The target, a colicin transporter from Morganellaceae, had this sequence: MSTNGFTYNDIFDNSNVFFEKNGSSVMVLTSNAAIEVCQEATARNLWILGVDGGYWQNPGFKIDGNTSWSRKTKLFNENKLSENNQLAIENIVSDTADGYTAFLVTISD

The starting design, a minibinder of 67 residues, had this one: MYFIRAKLKAEKRERAVEEAERLGAEVIKKDDQLLSVFIDDDDETPERATAVLEELGAQVALLEAER

Computed backbone of the complex, before any changes:
């Protein structure tokens, strides 16, 4: 299924296209690109709301719900944006080490 | 089985949860701007859930999933 002009025929390996094309929640990213998005989100004062991992099937992306990560309520309530986004990065790194090959990242407005 | 990840405005979240649950979706994660649900792929239900969430202004991903 194609949503917001994105198809699941492509996986993206850099963060520039993510921000240029509003890839939040819809763009399938490599591990490196997902980490870059989280780093750039912090630089832009944007929260990482969620990360979902899975397998790029070339084409197609199959999510594993066991990888799903969400913004930490405590960190949000304490306005600790950088810490929250760093935890998102650590989640991506850990899942990558476990063999997951692709990620969705959702950022705040 | 399908996974839906939707980014939406915080004021729409409660309504979005209500509509997703009416369609049988299992809401997994809570955040004021993010809805994450698993939904059965029976009977065009994933497409209907996507449409309802998009009517609420959400940016929606609908993806094959394993649990």
């Amino acid at each position: 299924m194609s949503t917001n002009g994105f198809t699941y025929n492509d996986i993206f390996d850099n963060s520039n296209v993510f921000f240029e094309k509003n890839g939040s929640s819809v763009m399938v990213l490599t591990s490196n690109a997902a980490i870059e998005v989280c780093q750039e989100a912090t630089a832009r004062n944007l929260w990482i709301l969620g990360v979902d991992g899975g397998y790029w099937q070339n084409p197609g992306f199959k999510i594993d719900g066991n990888t799903s990560w969400s913004r930490k309520t405590k960190l949000f309530n304490e306005n600790k944006l950088s810490e929250n986004n760093q935890l998102a990065i650590e989640n991506i790194v850990s899942d990558t080490a476990d063999g997951y090959t692709a990620f969705l990242v959702t950022i705040s407005d | 089985m399908y996974f839906i990840r939707a980014k939406l405005k915080a004021e729409k979240r409660e309504r979005a949860v209500e509509e997703a649950e009416r369609l049988g979706a299992e809401v997994i994660k809570k955040d004021d701007q993010l809805l994450s649900v698993f939904i059965d792929d029976d009977d065009e239900t994933p497409e209907r859930a996507t449409a309802v969430l998009e009517e609420l202004g959400a940016q929606v991903a609908l993806l094959e999933a394993e649990r």

The site lay largely along the target's β-strands, where nonpolar L49, F61, I63 and L104 were accompanied by polar D52 and T106. Target loops contributed S24, S25, V26, S70, R71 and D109. All structures and binding effects described here were inferred by computation, and none was observed experimentally. Each variant was compared with its parent, the best design up to that point.

The first variant combined Q59D and A65K in binder strand 4. The starting design could not be placed reliably on the target, so none of its residues had assignable partners. Predicted binding was essentially unchanged relative to the parent. The added acid and base left the placement just as uncertain.

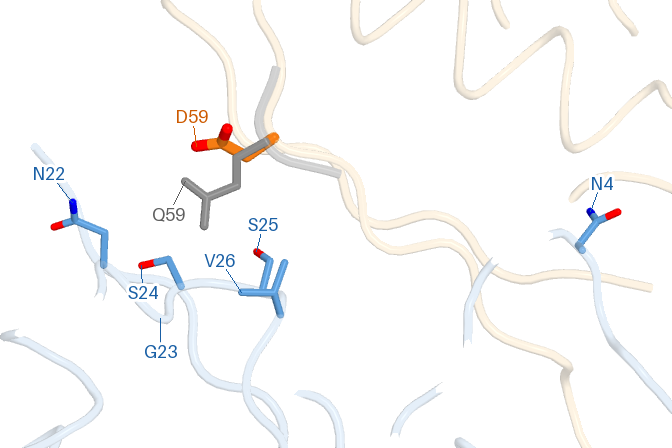
Q59D, with the old side chain in gray, the new in orange, and target residues including N22, S24 and S25 in blue. Each close-up shows one of several predicted models, with close polar atoms joined by dashes; the text counts only contacts that most of the models share.

R5Y and K7Y exchanged two basic residues of strand 1 for aromatic ones. With these installed, the design was predicted to be an inferior binder. No dependable pose explained the loss, although one or both long, positive side chains may have been useful.

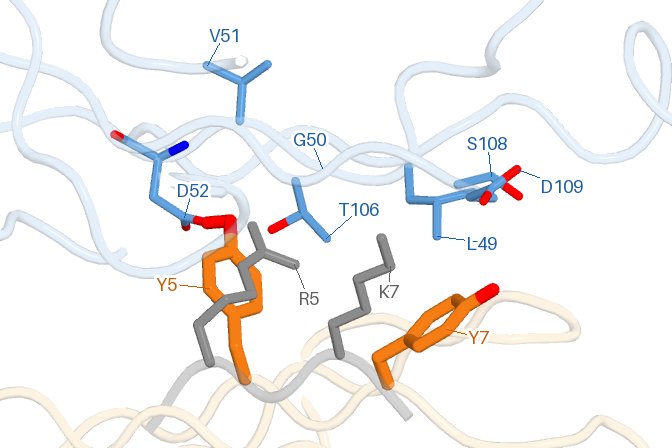
R5Y and K7Y, shown with target L49, D52, T106 and D109.

Q33A shortened a loop residue, while Q59E put an acid in strand 4. Compared with the parent, the pair produced equivalent modelled binding. Binder A33 rested against target L49, but E59 lay near target D109, where repulsion may have offset any nonpolar gain.

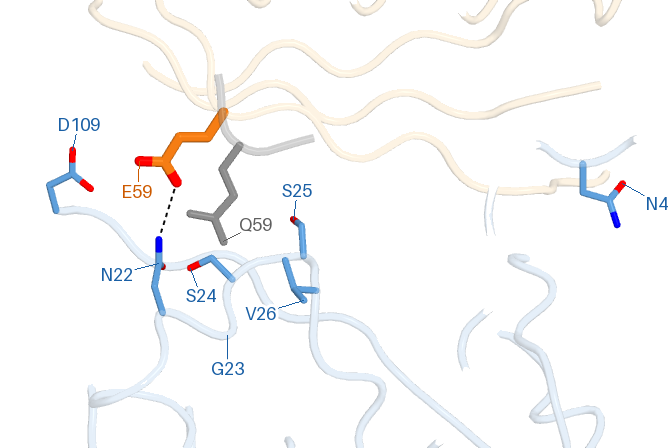
Q59E, shown with target S24, S25, V26 and D109.

D31E lengthened an acid in strand 2, and R67E reversed the charge of the last side chain. The computed verdict was no appreciable change from the parent. The variant again lacked a defined position on the target.

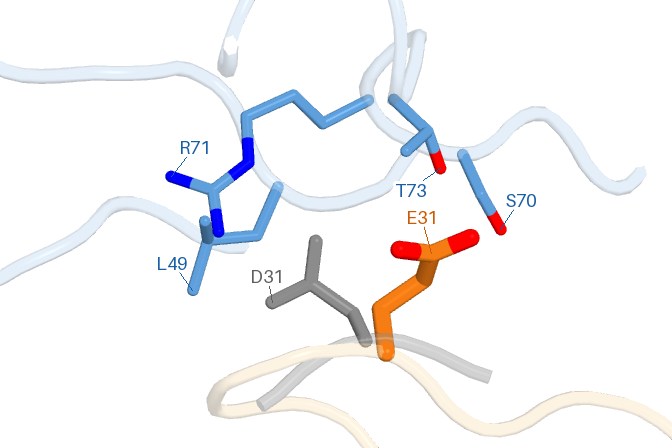
D31E, shown with target L49, S70, R71 and T73.

E47D in helix 2 came with L63Y in strand 4. Carrying both, the design was expected to be an equivalent binder. Binder Y63 hydrogen-bonded to the backbone of target S25 and lay against F61, I63 and L104, while binder D47 had no lasting partner. These plausible contacts did not explain the lack of gain.

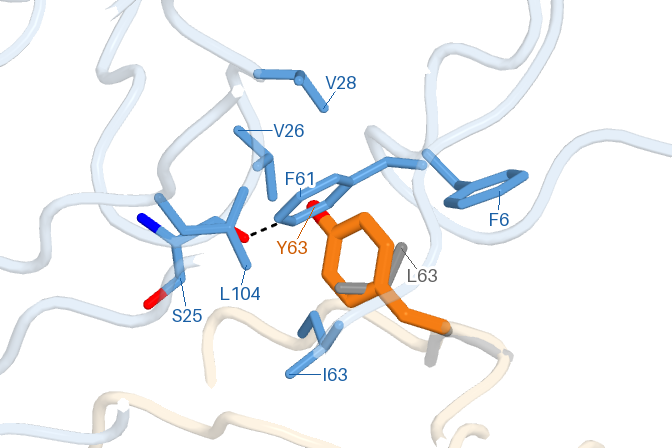
L63Y, shown with target S25, F61, I63 and L104.

F3H made a ring in strand 1 more polar, and E47L made a helix position nonpolar. Together they gave predicted binding similar to the parent's. The model was too uncertain to assign contacts to either residue.

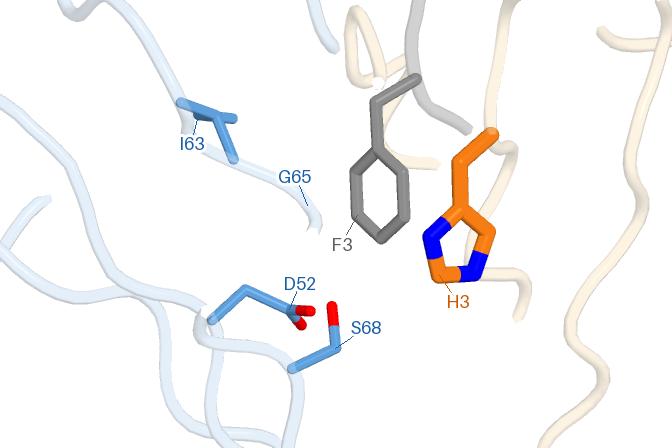
F3H, shown with target D52, I63, G65 and S68.

F38L and A61L placed leucines in strands 3 and 4, removing a ring from one and adding bulk to the other. Modelled binding stayed about level with the parent, and no trustworthy arrangement of the complex emerged.

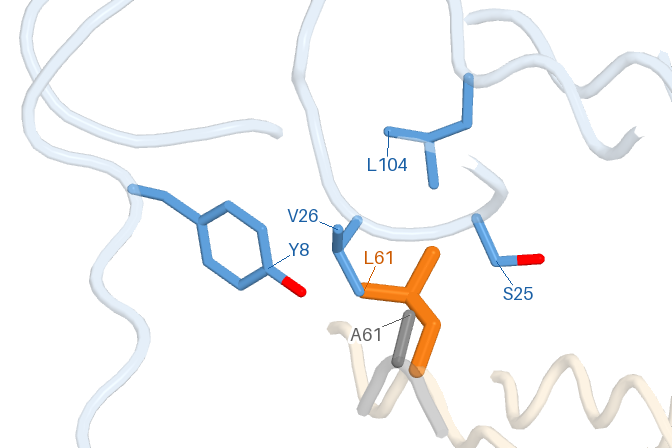
A61L, shown with target Y8, S25, V26 and L104.

F3M replaced the strand 1 ring with a flexible chain, and K29L removed a charge from strand 2. With these in place, the binder was predicted to match its parent. Binder M3 met target I63, whereas L29 found no consistent partner.

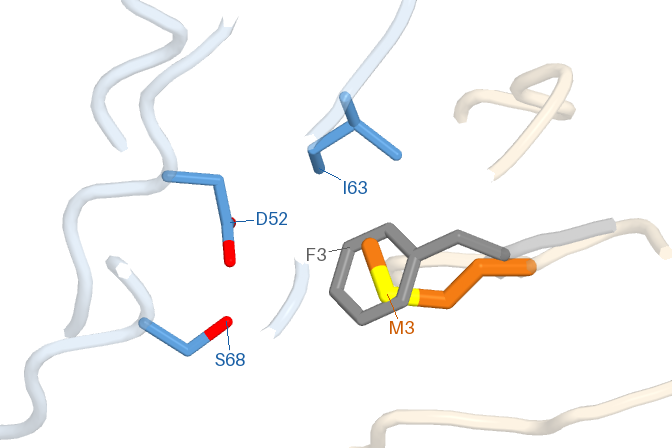
F3M, shown with target D52, I63 and S68.

D31E returned alongside V52A in helix 2. Against the parent, this combination produced equivalent computed binding. Binder E31 only grazed target T73, and A52 made no persistent contact, which suggested that neither added much. The starting design remained the parent.

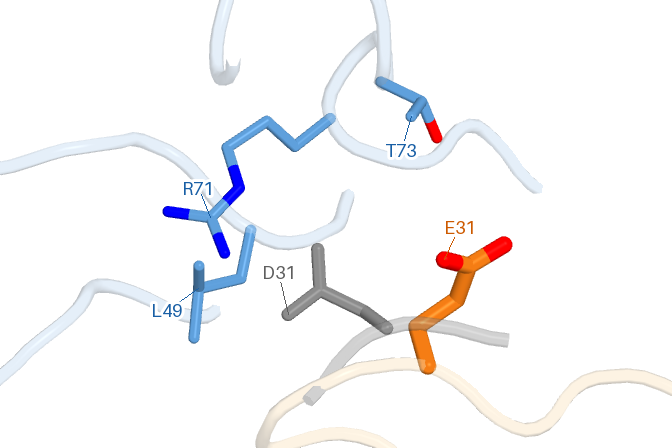
D31E, shown with target L49, R71 and T73.

D31F and A65I introduced larger hydrophobic side chains into strands 2 and 4, at positions without established partners. Predicted binding was greatly improved, and this variant became the parent. Binder F31 settled against target L49, S70 and R71, while I65 merely brushed target I63. A phenyl ring can cover a leucine and the aliphatic stem of an arginine without the cost of dehydrating a carboxylate. The contacts therefore pointed toward F31, although this pairing did not separate the two substitutions.

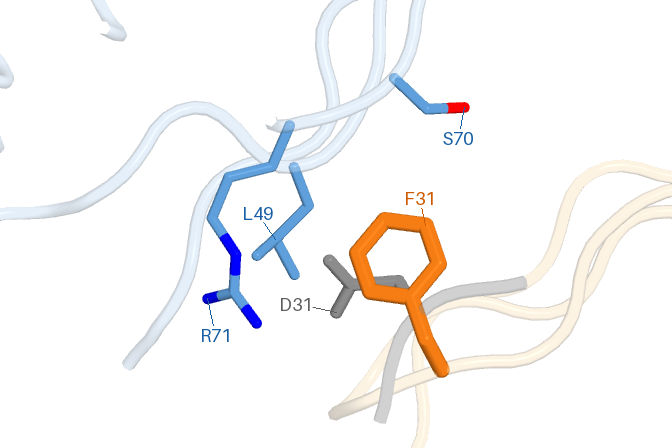
D31F, shown with target L49, S70 and R71.

K7Q and F31L altered two interface residues. Binder K7 had lain against target S24 and T106, hydrogen-bonded to the I107 backbone and formed a salt bridge with D109; F31 had covered target L49, S70 and R71. With both substitutions installed, the design was predicted to be an inferior binder. Q7 kept the target T106 and I107 contacts and hydrogen-bonded to S24 and S25, but the salt bridge was gone, and L31 scarcely reached the ring's former partners. Binder D32 and Q33 also lost contacts, while K29, Q59 and A61 gained some. The missing charge, the smaller hydrophobe or both could have been responsible.

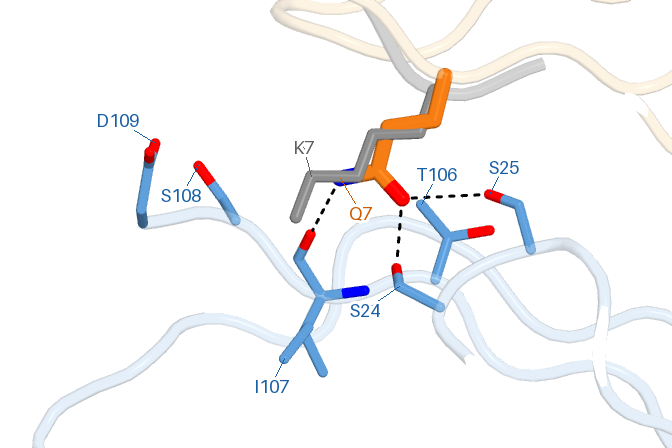
K7Q, shown with target S24, S25, T106, I107 and D109.

F3E replaced a ring that had rested on target D52 and I63, and L34Y enlarged a strand 3 residue that had contacted target L49 and T106. Compared with the parent, they produced far looser predicted binding. The complex no longer had a reliable pose. A carboxylate beside target D52 would probably be repelled, and tyrosine may have been too large for the leucine's space, but neither effect was tested alone.

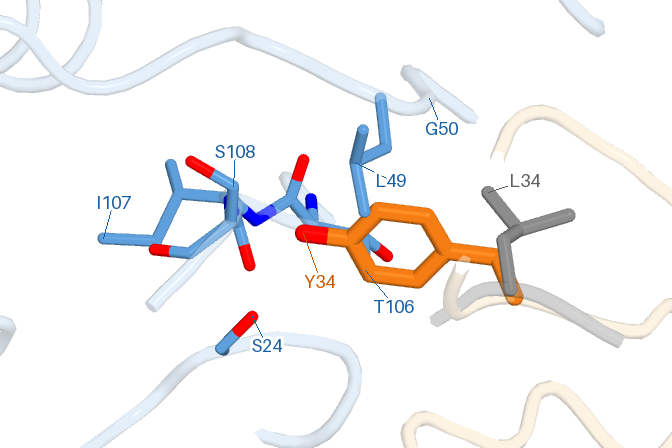
L34Y, laid onto the parent's pose and shown with target L49, G50, T106 and I107.

E11S changed a helix 1 residue with no regular target partner, and K29G removed a side chain that had lightly touched target S70. Computed binding was weakened relative to the parent. Neither new residue engaged the target, and so small a change in contacts explained little. Glycine may have destabilized strand 2, since it generally suits β-structure poorly.

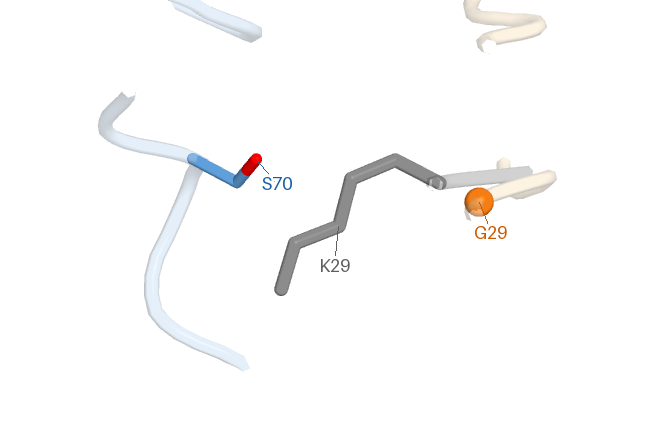
K29G, shown with target S70.

F31E put an acid where the ring had met target L49, S70 and R71, while E47R reversed a charge in glancing contact with target M1. So modified, the design was expected to be a much poorer binder. It could no longer be positioned with confidence. This echoed the uncertain placement of the starting design, which also had an acid at position 31, and suggested that the patch needed nonpolar cover despite target R71.

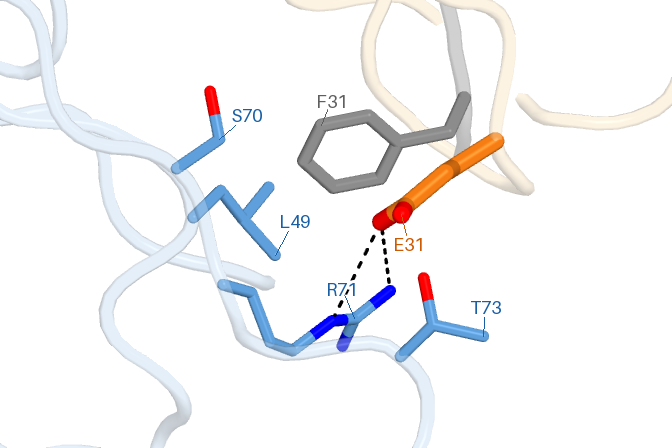
F31E, shown with target L49, S70, R71 and T73.

F3Y added a hydroxyl to the ring beside target D52 and I63, and E47G removed the side chain that had skimmed target M1. The pair yielded modelled binding equivalent to the parent's and was not kept. Binder Y3 preserved the ring's contacts and added a hydrogen bond to target D52, but G47 had no stable partner and binder L63 lost target L104. The new bond may have done little more than replace bonds to water.

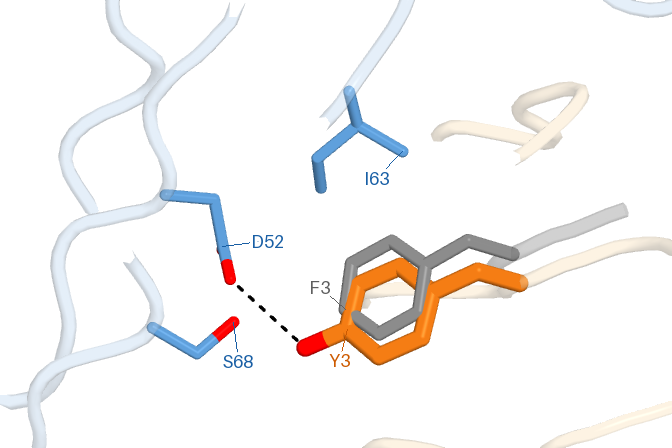
F3Y, shown with target D52, I63 and S68.

E47R was next paired with Q59E. Binder E47 had been marginally in contact with target M1, and Q59 had hydrogen-bonded to target N22, S24 and S25, largely through backbone groups. Predicted binding improved markedly relative to the parent, and both substitutions were carried forward. E59 hydrogen-bonded to target S24 and S25, including the S25 backbone, and fitted against both serines and V26. R47 just reached target N4, and binder K7 lost its contact with target S24.

Hydroxyl and backbone donors suit a carboxylate, which offered a likely reason for the gain. Yet Q59E had brought no benefit alongside Q33A in the starting design, so any advantage may have required an already anchored binder. A contribution from R47 could not be excluded.

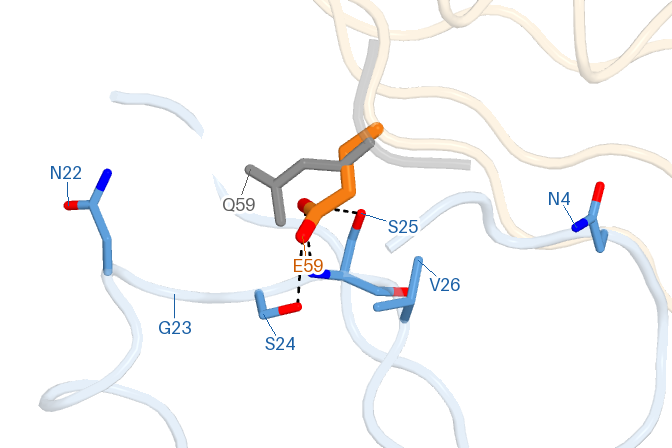
Q59E, shown with target N22, S24, S25 and V26.

E59W and E64M removed two acids from strand 4. Binder E59 had engaged target S24, S25 and V26, while E64 had leaned on target K62 and paired its backbone with that of I63. With these substitutions installed, the design was predicted to be a far inferior binder. W59 lay against target N4, N22 and V26 without the serine hydrogen bonds, and M64 made no sustained contact. Binder E66 also lost its backbone bond to target I63, although F3 gained contact with target D52. Either substitution may have pulled strand 4 away from the target strand.

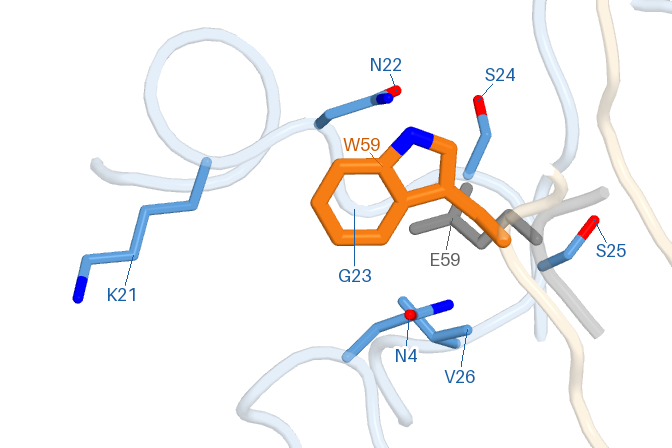
E59W, shown with target N4, N22, S24, S25 and V26.

K30E reversed a strand 2 charge that had no steady partner, and I65A trimmed a side chain resting on target I63. Compared with the parent, they produced tighter predicted binding and were retained. A65 still contacted target I63, and E30 remained unengaged. Elsewhere, binder F3 gained contact with target D52, and R5 met target L104 and hydrogen-bonded to T106. Binder E59, L63 and E64 lost packing against target S25, L104 and K62, respectively. The smaller residue may have let the sheet settle differently, but an effect of the charge reversal was also possible.

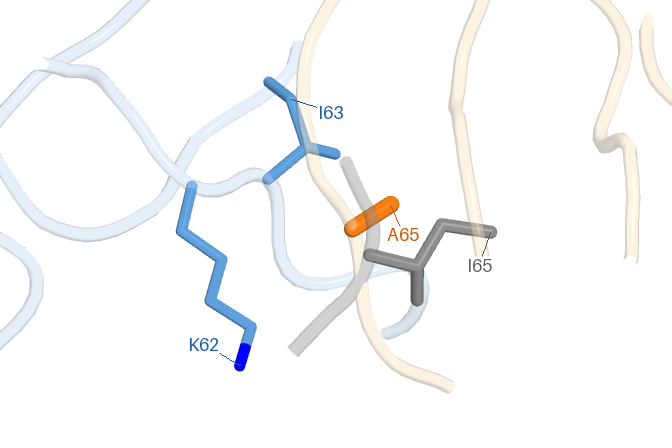
I65A, shown with target K62 and I63.

This last variant was the best overall, with predicted binding far better than at the start and a confidently modelled interface. It carried K30E, D31F, E47R and Q59E, position 65 having returned to alanine. Its sequence was: MYFIRAKLKAEKRERAVEEAERLGAEVIKEFDQLLSVFIDDDDETPRRATAVLEELGAEVALLEAER

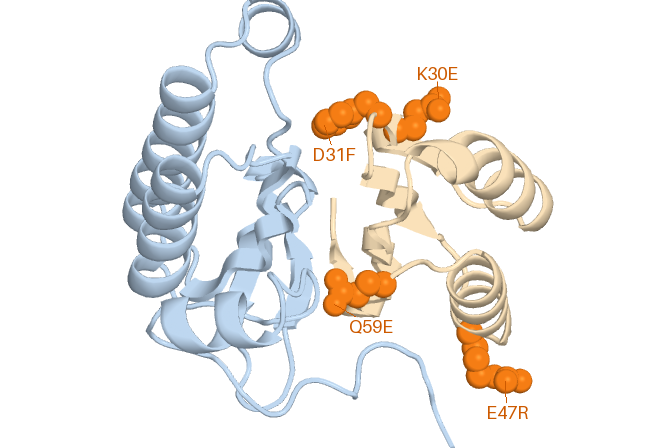
The final complex, with the target in pale blue, the binder in pale orange, and side chains that differ from the start as orange spheres.

Taken together, the predictions favored a binder sheet that covered two nonpolar patches and met polar groups around them. At the patch formed by target L49, S70 and R71, they favored phenylalanine at binder position 31, whose importance seemed likelier once I65 proved dispensable. Binder L34 shared target L49, and D32 formed a salt bridge with target R71. At the patch around target I63, the favored design offered an aromatic residue at position 3, leucine at 63 and alanine at 65, while the backbones of binder E64 and E66 paired with the target's.

Among the polar contacts, the predictions favored lysine at position 7 opposite target D109 and glutamate at 59 against the loop bearing target S25, the latter in company with R47. In the final model, binder R5 also bonded to target T106, and K29 formed a salt bridge with target D52. The changes to avoid, each inferred from paired substitutions, were an acid or a smaller hydrophobe at 31, an acid at 3, bulky rings at 34 or 59, glycine at 29, methionine at 64, and loss of the basic side chains at 5 and 7.